Scientist: The target is a helix-turn-helix domain-containing protein, possibly just one domain of it, and the binder is a 76-residue minibinder.

Target: MALIAPRVAPALPPEDALALQRALDGGTDITVFVDGTVHRLPPQARDTVVDLLARFSRGEAVTVSSVEEMLTTSQAAELAGISHTYLRNMTDRGEIPVEYRGTHRRIRLAAIMGWLEGQKKKRAAAEAAGEAADGGTSAGESGE

Starting binder: DRRFRILLILTQPDGRYTVVEIDDDGTRLRVLEVNRDELRDVLRRYAEFIVERNDNYTAELVEDDGGRLRLRLTRR

Predicted complex (target, then binder):
């Protein structure tokens, strides 16, 4: 069974980060060897690897984790930071699309991520409405 | 121990190469700037490491039509 524990890679020494920055400025032609085998990365994976390397080139430490494309309700709840019961009730109400593998519910990663993005927008909108311009200085006056 | 399972090679604008070595447990990266001859040496050492760990394979350093260096693994 594959574990989905995050893996933390510490920041590179400044010398190495600078060398990597120069290489990335020159383009994104990357050859990958894994256990001696050359792997051709599809464009999305290549772009992701480039993004990872760019973060190292800026002196950042990086956390890497994997997600399944199809999640159990337990996995989706954990990712969303909500209870398993709450998520199940949402699928029962049709608030998040659900698919079945036999009798087990499965939720597409895109569906739960879309729900989270919607929740973020709702919270941001509520906060803007409730916390407008507190403590600010008036920018100007209307004169008559 | 300087042996790594994953190797990334990037081409720099001035014709040099940047090699990113990722260790066995994936927690340490090492970055090298090398010219083409040094890259050949890096790839030979990497091939030796792979063959040593996988006695079912032989490894050969090859160059494609574009001048790109590659490893060809052949199952014994």

What is the site like?

Colleague: It spans helices, strands and adjoining loops of the target. Every structure and outcome here is computed, with no experimental measurement behind it.

Scientist: The best design so far is the template, beginning with the starting binder. What about p.Leu8Gln, in its first strand?

Colleague: The template has no reliable placement on the target, so its residues have no known partners. The edit is predicted to be harmful. Placement stays uncertain, leaving no contacts to explain why.

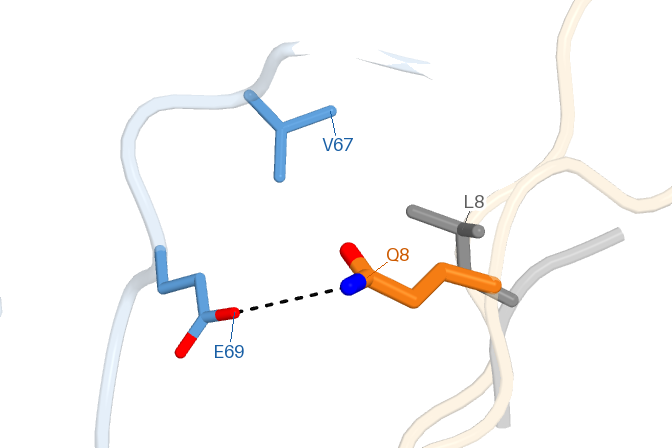
p.Leu8Gln near target Val67 and Glu69, with the old binder laid onto the new pose; old side chains are gray, new ones orange and target residues blue. These views use one predicted model apiece and draw its polar contacts as dashes; a bond that most other predictions lack is treated as absent in the text.

Scientist: And p.Arg5Tyr + p.Leu7Tyr, on the same strand?

Colleague: This pair is also predicted to be harmful. The binder remains unplaced, and neither tyrosine can be singled out.

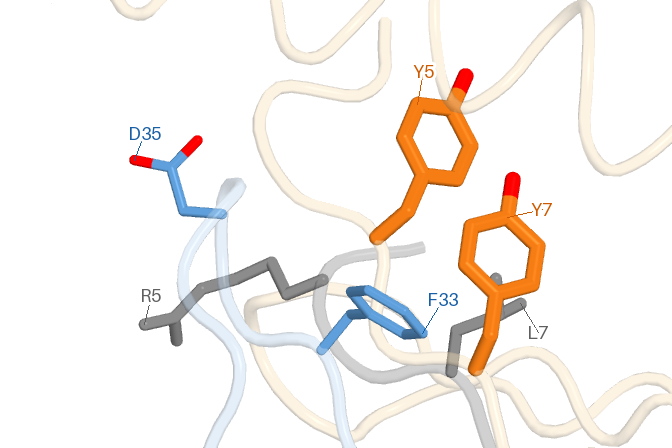
p.Arg5Tyr + p.Leu7Tyr with target Phe33 and Asp35.

Scientist: What does p.Leu8Pro do?

Colleague: Harm is the prediction, again without a dependable pose. Proline and glutamine may both fall short of leucine as a hydrophobic strand residue, and proline also lacks a backbone NH.

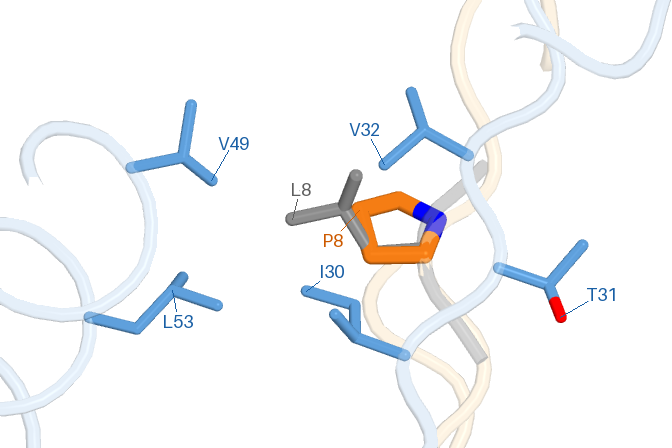
p.Leu8Pro with target Ile30, Val32 and Leu53.

Scientist: How about p.Ile50Asn, in the binder's helix?

Colleague: Going polar there is predicted to be harmless, but brings no gain or settled pose.

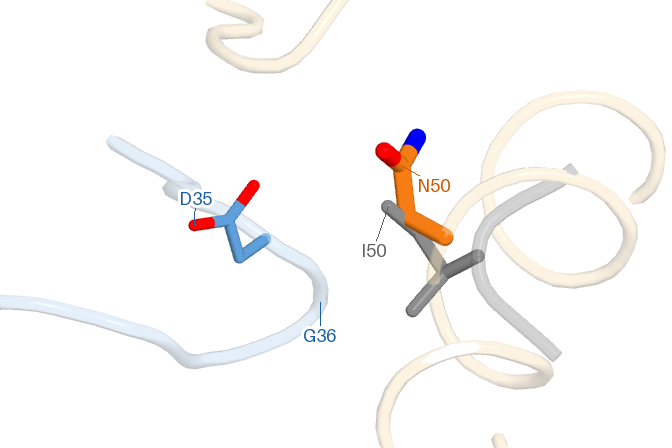
p.Ile50Asn with target Asp35 and Gly36.

Scientist: And p.Leu71Phe + p.Leu73Phe, in the fifth strand?

Colleague: The added aromatic bulk is predicted to be neutral, with placement still unresolved.

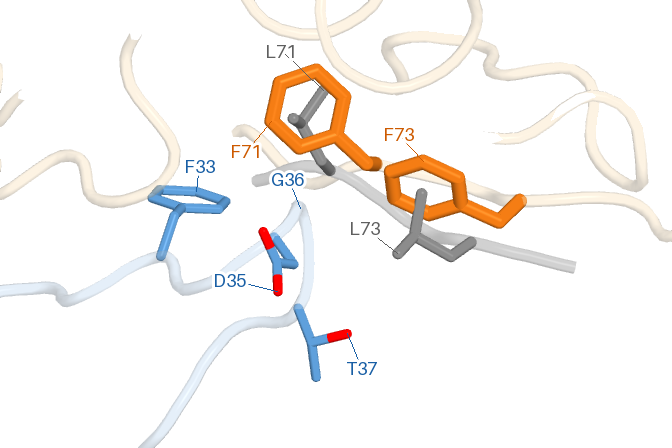
p.Leu71Phe + p.Leu73Phe with target Phe33, Asp35, Gly36 and Thr37.

Scientist: What about p.Leu7Met?

Colleague: Exchanging these similarly sized hydrophobic residues looks harmless in the prediction, though the binder still finds no definite position.

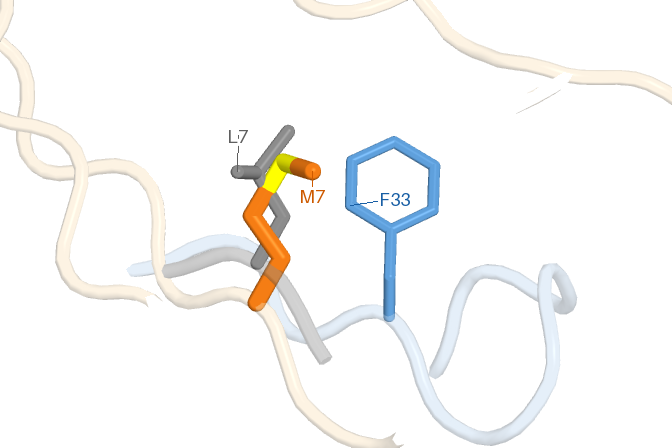
p.Leu7Met with target Phe33.

Scientist: And p.Leu10Glu + p.Val31Ile, in the first and third strands?

Colleague: Together they are predicted to be harmful. A charge replacing leucine could be responsible, but there are no trustworthy contacts to check.

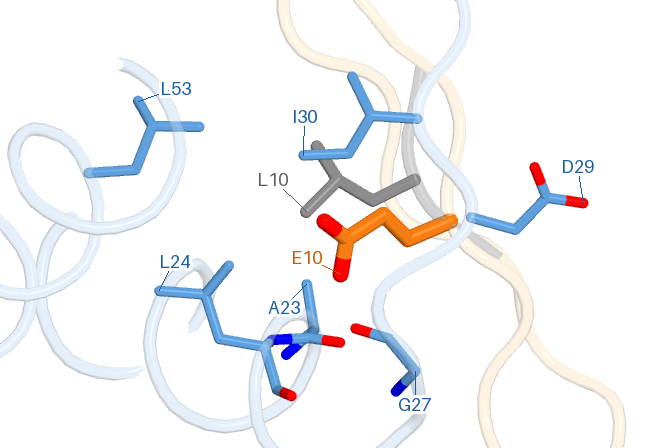
p.Leu10Glu with target Ala23, Leu24, Ile30 and Leu53.

Scientist: What happens with p.Ile50Met?

Colleague: Like asparagine, methionine is predicted to be neutral there and leaves the pose uncertain. The starting binder remains the template.

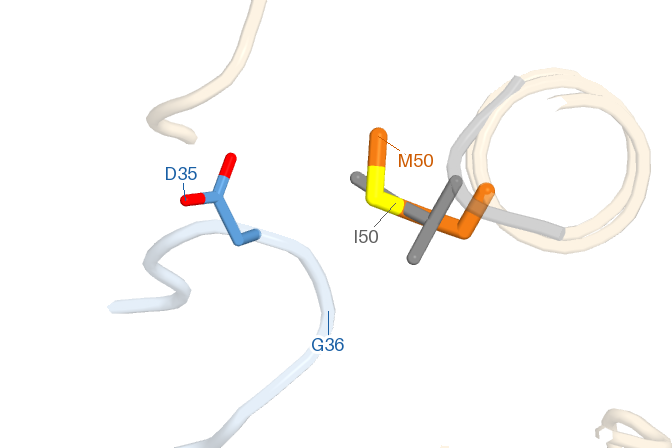
p.Ile50Met with target Asp35 and Gly36.

Scientist: And p.Leu10Phe?

Colleague: Leu10 has no assignable partners. The edit is predicted to be very helpful, and this design becomes the template. The binder now has a defined pose, with Phe10 nestled among target Leu20, Ala23, Leu24, Ile30 and Leu53. The ring probably fills this hydrophobic pocket better than leucine, while glutamate would suit it poorly.

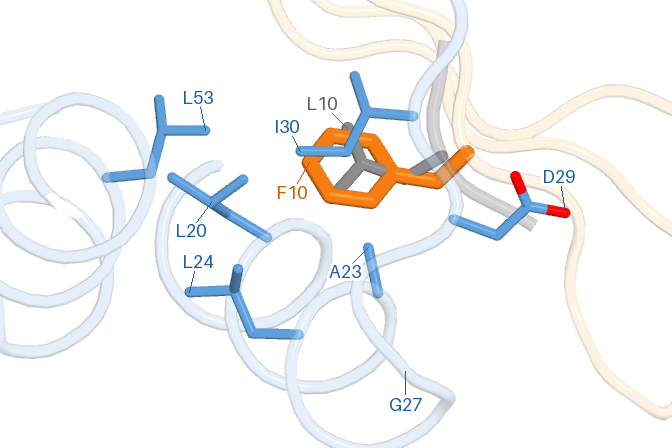
p.Leu10Phe with target Leu20, Ala23, Leu24, Ile30 and Leu53.

Scientist: What about p.Arg30Met + p.Val31Glu, in the third strand?

Colleague: Arg30 grazes target Asp16, and Val31 rests against Asp16 and Ala19. The pair is predicted to be very harmful, and the defined pose disappears. Removing a positive charge and adding a negative one beside that aspartate may cause repulsion.

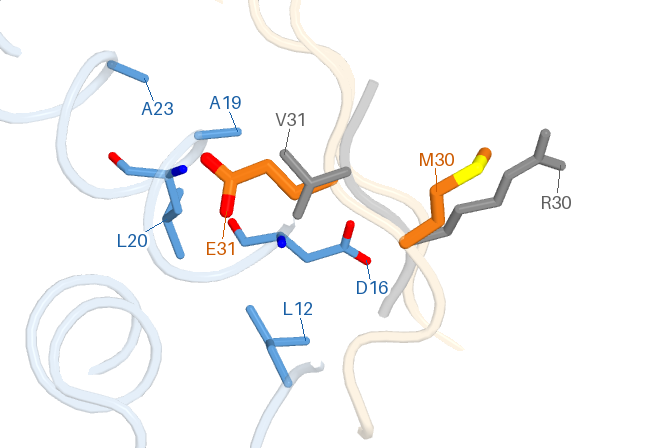
p.Arg30Met + p.Val31Glu laid onto the earlier pose, with target Asp16, Ala19 and Leu20.

Scientist: And p.Ile6Leu + p.Leu71Asn?

Colleague: Ile6, in the first strand, touches target Val34, while Leu71 touches target Phe33. The prediction is severe harm, with no reliable placement left. Asparagine is a poor hydrophobic partner, and leucine favors strands less than isoleucine, so either could contribute.

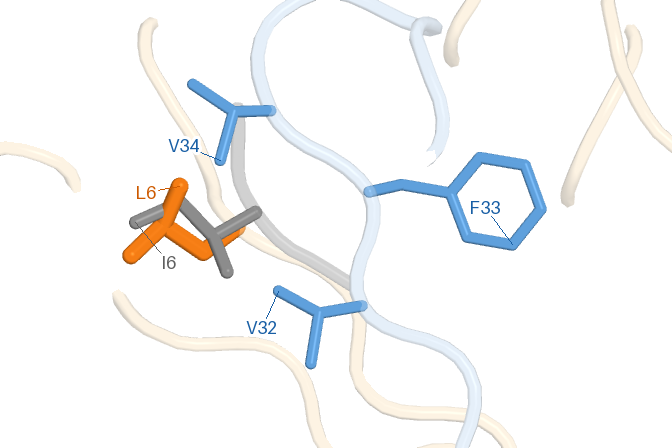
p.Ile6Leu with target Val32, Phe33 and Val34.

Scientist: How does p.Gln12Met fare?

Colleague: Gln12, at the first strand's end, contacts target Ala23. The edit is predicted to be helpful and joins the template. Met12 reaches target Gly26 and Gly27 as well as Ala23. Binder Thr11 gains backbone hydrogen bonds with target Thr28, and binder Arg53 gains a salt bridge with target Asp35. A flexible, nonpolar side chain probably lies well over these small residues, helping seat the strand.

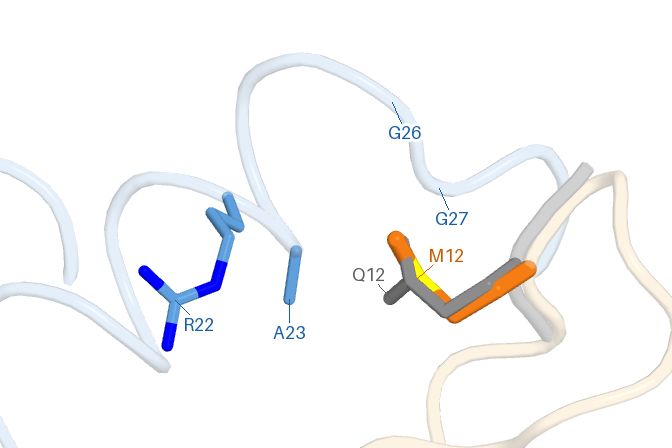
p.Gln12Met with target Ala23, Gly26 and Gly27.

Scientist: What about p.Arg30Lys + p.Val31Thr?

Colleague: Arg30 still just brushes target Asp16. Val31 now has a backbone hydrogen bond to Asp16 and lies against it, Ala19 and Leu20. These edits are predicted to be very harmful, and the pose is lost. Charge is preserved this time, so repulsion cannot explain both designs. Each puts a polar group in place of Val31, a plausible shared cause, though each also removes Arg30.

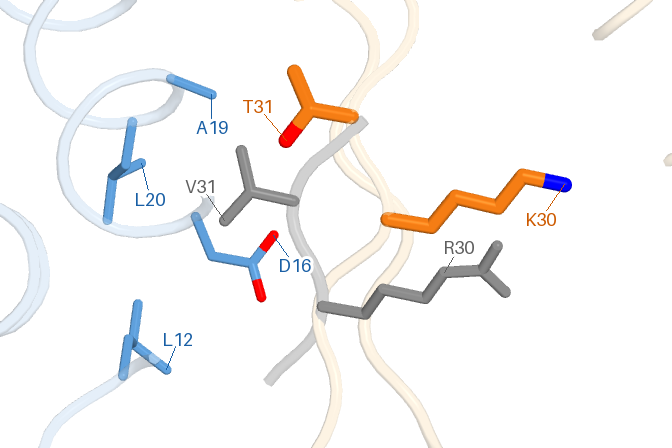
p.Arg30Lys + p.Val31Thr with target Asp16, Ala19 and Leu20.

Scientist: And p.Met12Lys + p.Leu71Lys?

Colleague: Met12 covers target Ala23, Gly26 and Gly27, and Leu71 meets target Phe33. A strongly harmful effect is predicted, leaving the binder unplaced. Both edits put charge into nonpolar contacts, which is probably costly, but their shares cannot be separated.

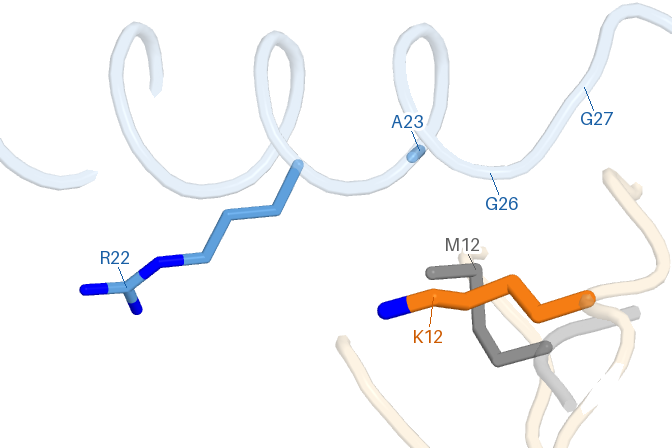
p.Met12Lys with target Ala23, Gly26 and Gly27.

Scientist: What does p.Leu7Val do?

Colleague: Leu7 meets target Phe33 through both a backbone hydrogen bond and its side chain. Valine is predicted to be harmful. The hydrogen bond survives, but the side-chain contact goes. Binder Leu8 also loses target Leu53, and binder Val31 loses target Leu20 and its hydrogen bond to Asp16. Valine may be too short, whereas the longer methionine is tolerated, albeit in an unplaced binder.

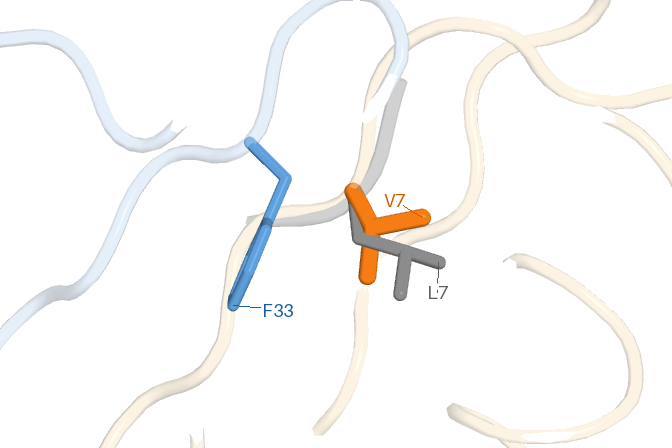
p.Leu7Val with target Phe33.

Scientist: And p.Arg28Ile + p.Ile50Val?

Colleague: Arg28, in a loop, only skims target Pro10, while Ile50 sits against target Asp35 and Gly36. The combination is predicted to be helpful, so both enter the template. Ile28 contacts target Leu12 and Phe56, and Val50 keeps the old partners. Binder Thr27 stops leaning on target Arg7, binder Leu29 leaves target Phe56, and Val31 loses its hydrogen bond. Isoleucine's fit to that hydrophobic patch is the likelier cause, although neither edit appears alone.

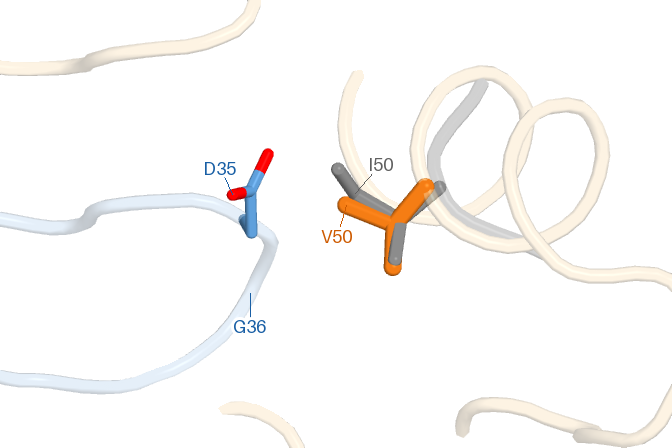
p.Ile50Val with target Asp35 and Gly36.

Scientist: What about p.Tyr46Met + p.Arg68Asn?

Colleague: Tyr46, in the helix, contacts target Phe33 and Gly36 and hydrogen-bonds to the backbone of Asp35 and Gly36. Arg68, in the fifth strand, forms a salt bridge with target Asp29. This pair is predicted to be helpful and is carried forward. Met46 keeps only the packing, and Asn68 has no lasting partner. Binder Pro13, Arg70 and Leu71 gain contacts with target Gly26, Val38 and Gly36, respectively, while binder Leu7 loses its side-chain contact with Phe33 and Val50 leaves Gly36. The binder may settle more comfortably, but the contacts do not clearly explain the gain.

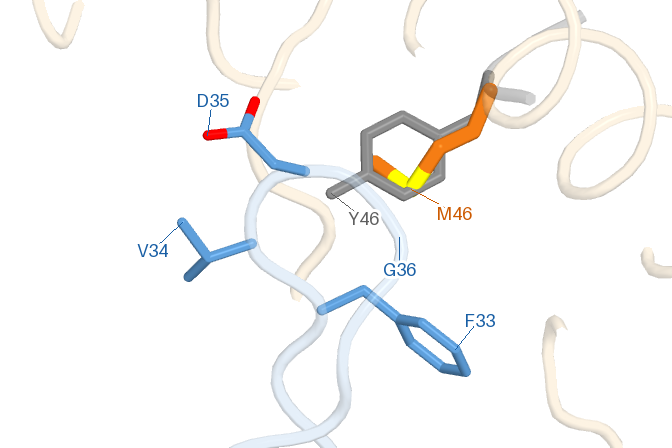
p.Tyr46Met with target Phe33, Asp35 and Gly36.

Scientist: And p.Arg70Leu + p.Leu71Ile?

Colleague: Arg70 lies against target Val38, and Leu71 against target Gly36. The predicted effect is neutral, so the template stands. Leu70 keeps Val38, and Ile71 touches target Phe33 as well as Gly36. Nonpolar contact seems sufficient here, whether from leucine or arginine's aliphatic stem.

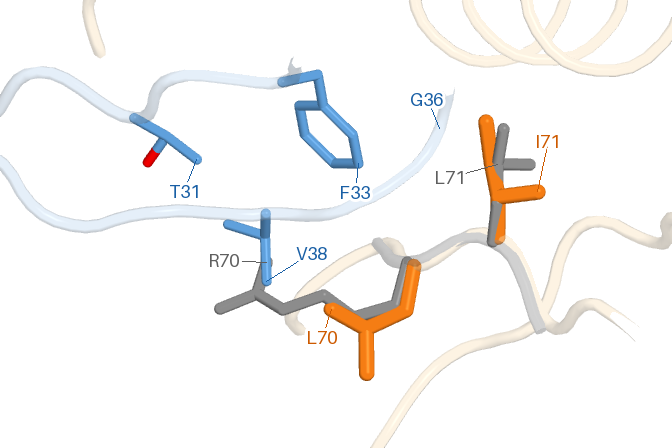
p.Arg70Leu + p.Leu71Ile with target Phe33, Gly36 and Val38.

Scientist: Which design is best overall?

Colleague: The one with p.Leu10Phe + p.Gln12Met + p.Arg28Ile + p.Tyr46Met + p.Ile50Val + p.Arg68Asn. It is predicted to be far better than the start, with a confidently modelled interface.

Final binder: DRRFRILLIFTMPDGRYTVVEIDDDGTILRVLEVNRDELRDVLRRMAEFVVERNDNYTAELVEDDGGNLRLRLTRR

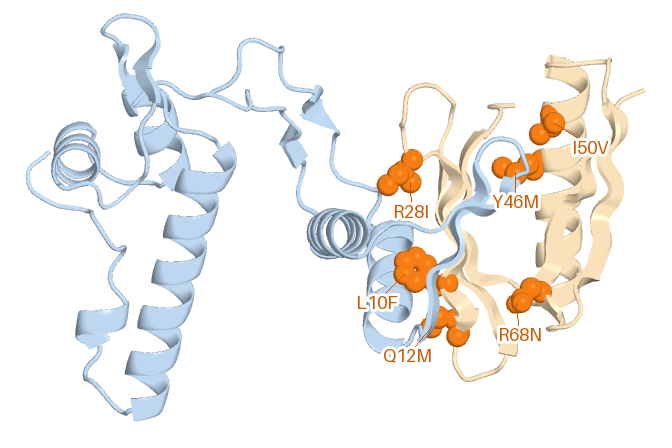
The final complex, with the target pale blue, the binder pale orange and side chains that differ from the start as orange spheres.

Scientist: What does this target want from a binder?

Colleague: The predictions favor a strand paired with the target's own: binder Arg5, Leu7, Ile9 and Thr11 make backbone hydrogen bonds along target Thr28 to Asp35. That strand carries an aromatic anchor, Phe10, into the hydrophobic pocket, with binder Ile6 and Leu8 contacting target Val34, Val32 and Leu53. Nonpolar Met12 suits the target's Ala23 and neighboring glycines.

Around that core, they favor hydrophobic binder residues: Ile28 against target Leu12 and Phe56, Val31 against Ala19, and Met46 and Leu71 near Phe33 and Gly36. Salt bridges link binder Arg5 to target Asp35 and binder Glu33 to target Arg22. Binder positions 50 and 70 appear more permissive.

The predictions argue against valine at binder position 7 and glutamine or proline at 8. They also disfavor charge at 10 or 12 and polar or charged side chains at 31 or 71, though that evidence comes from paired edits.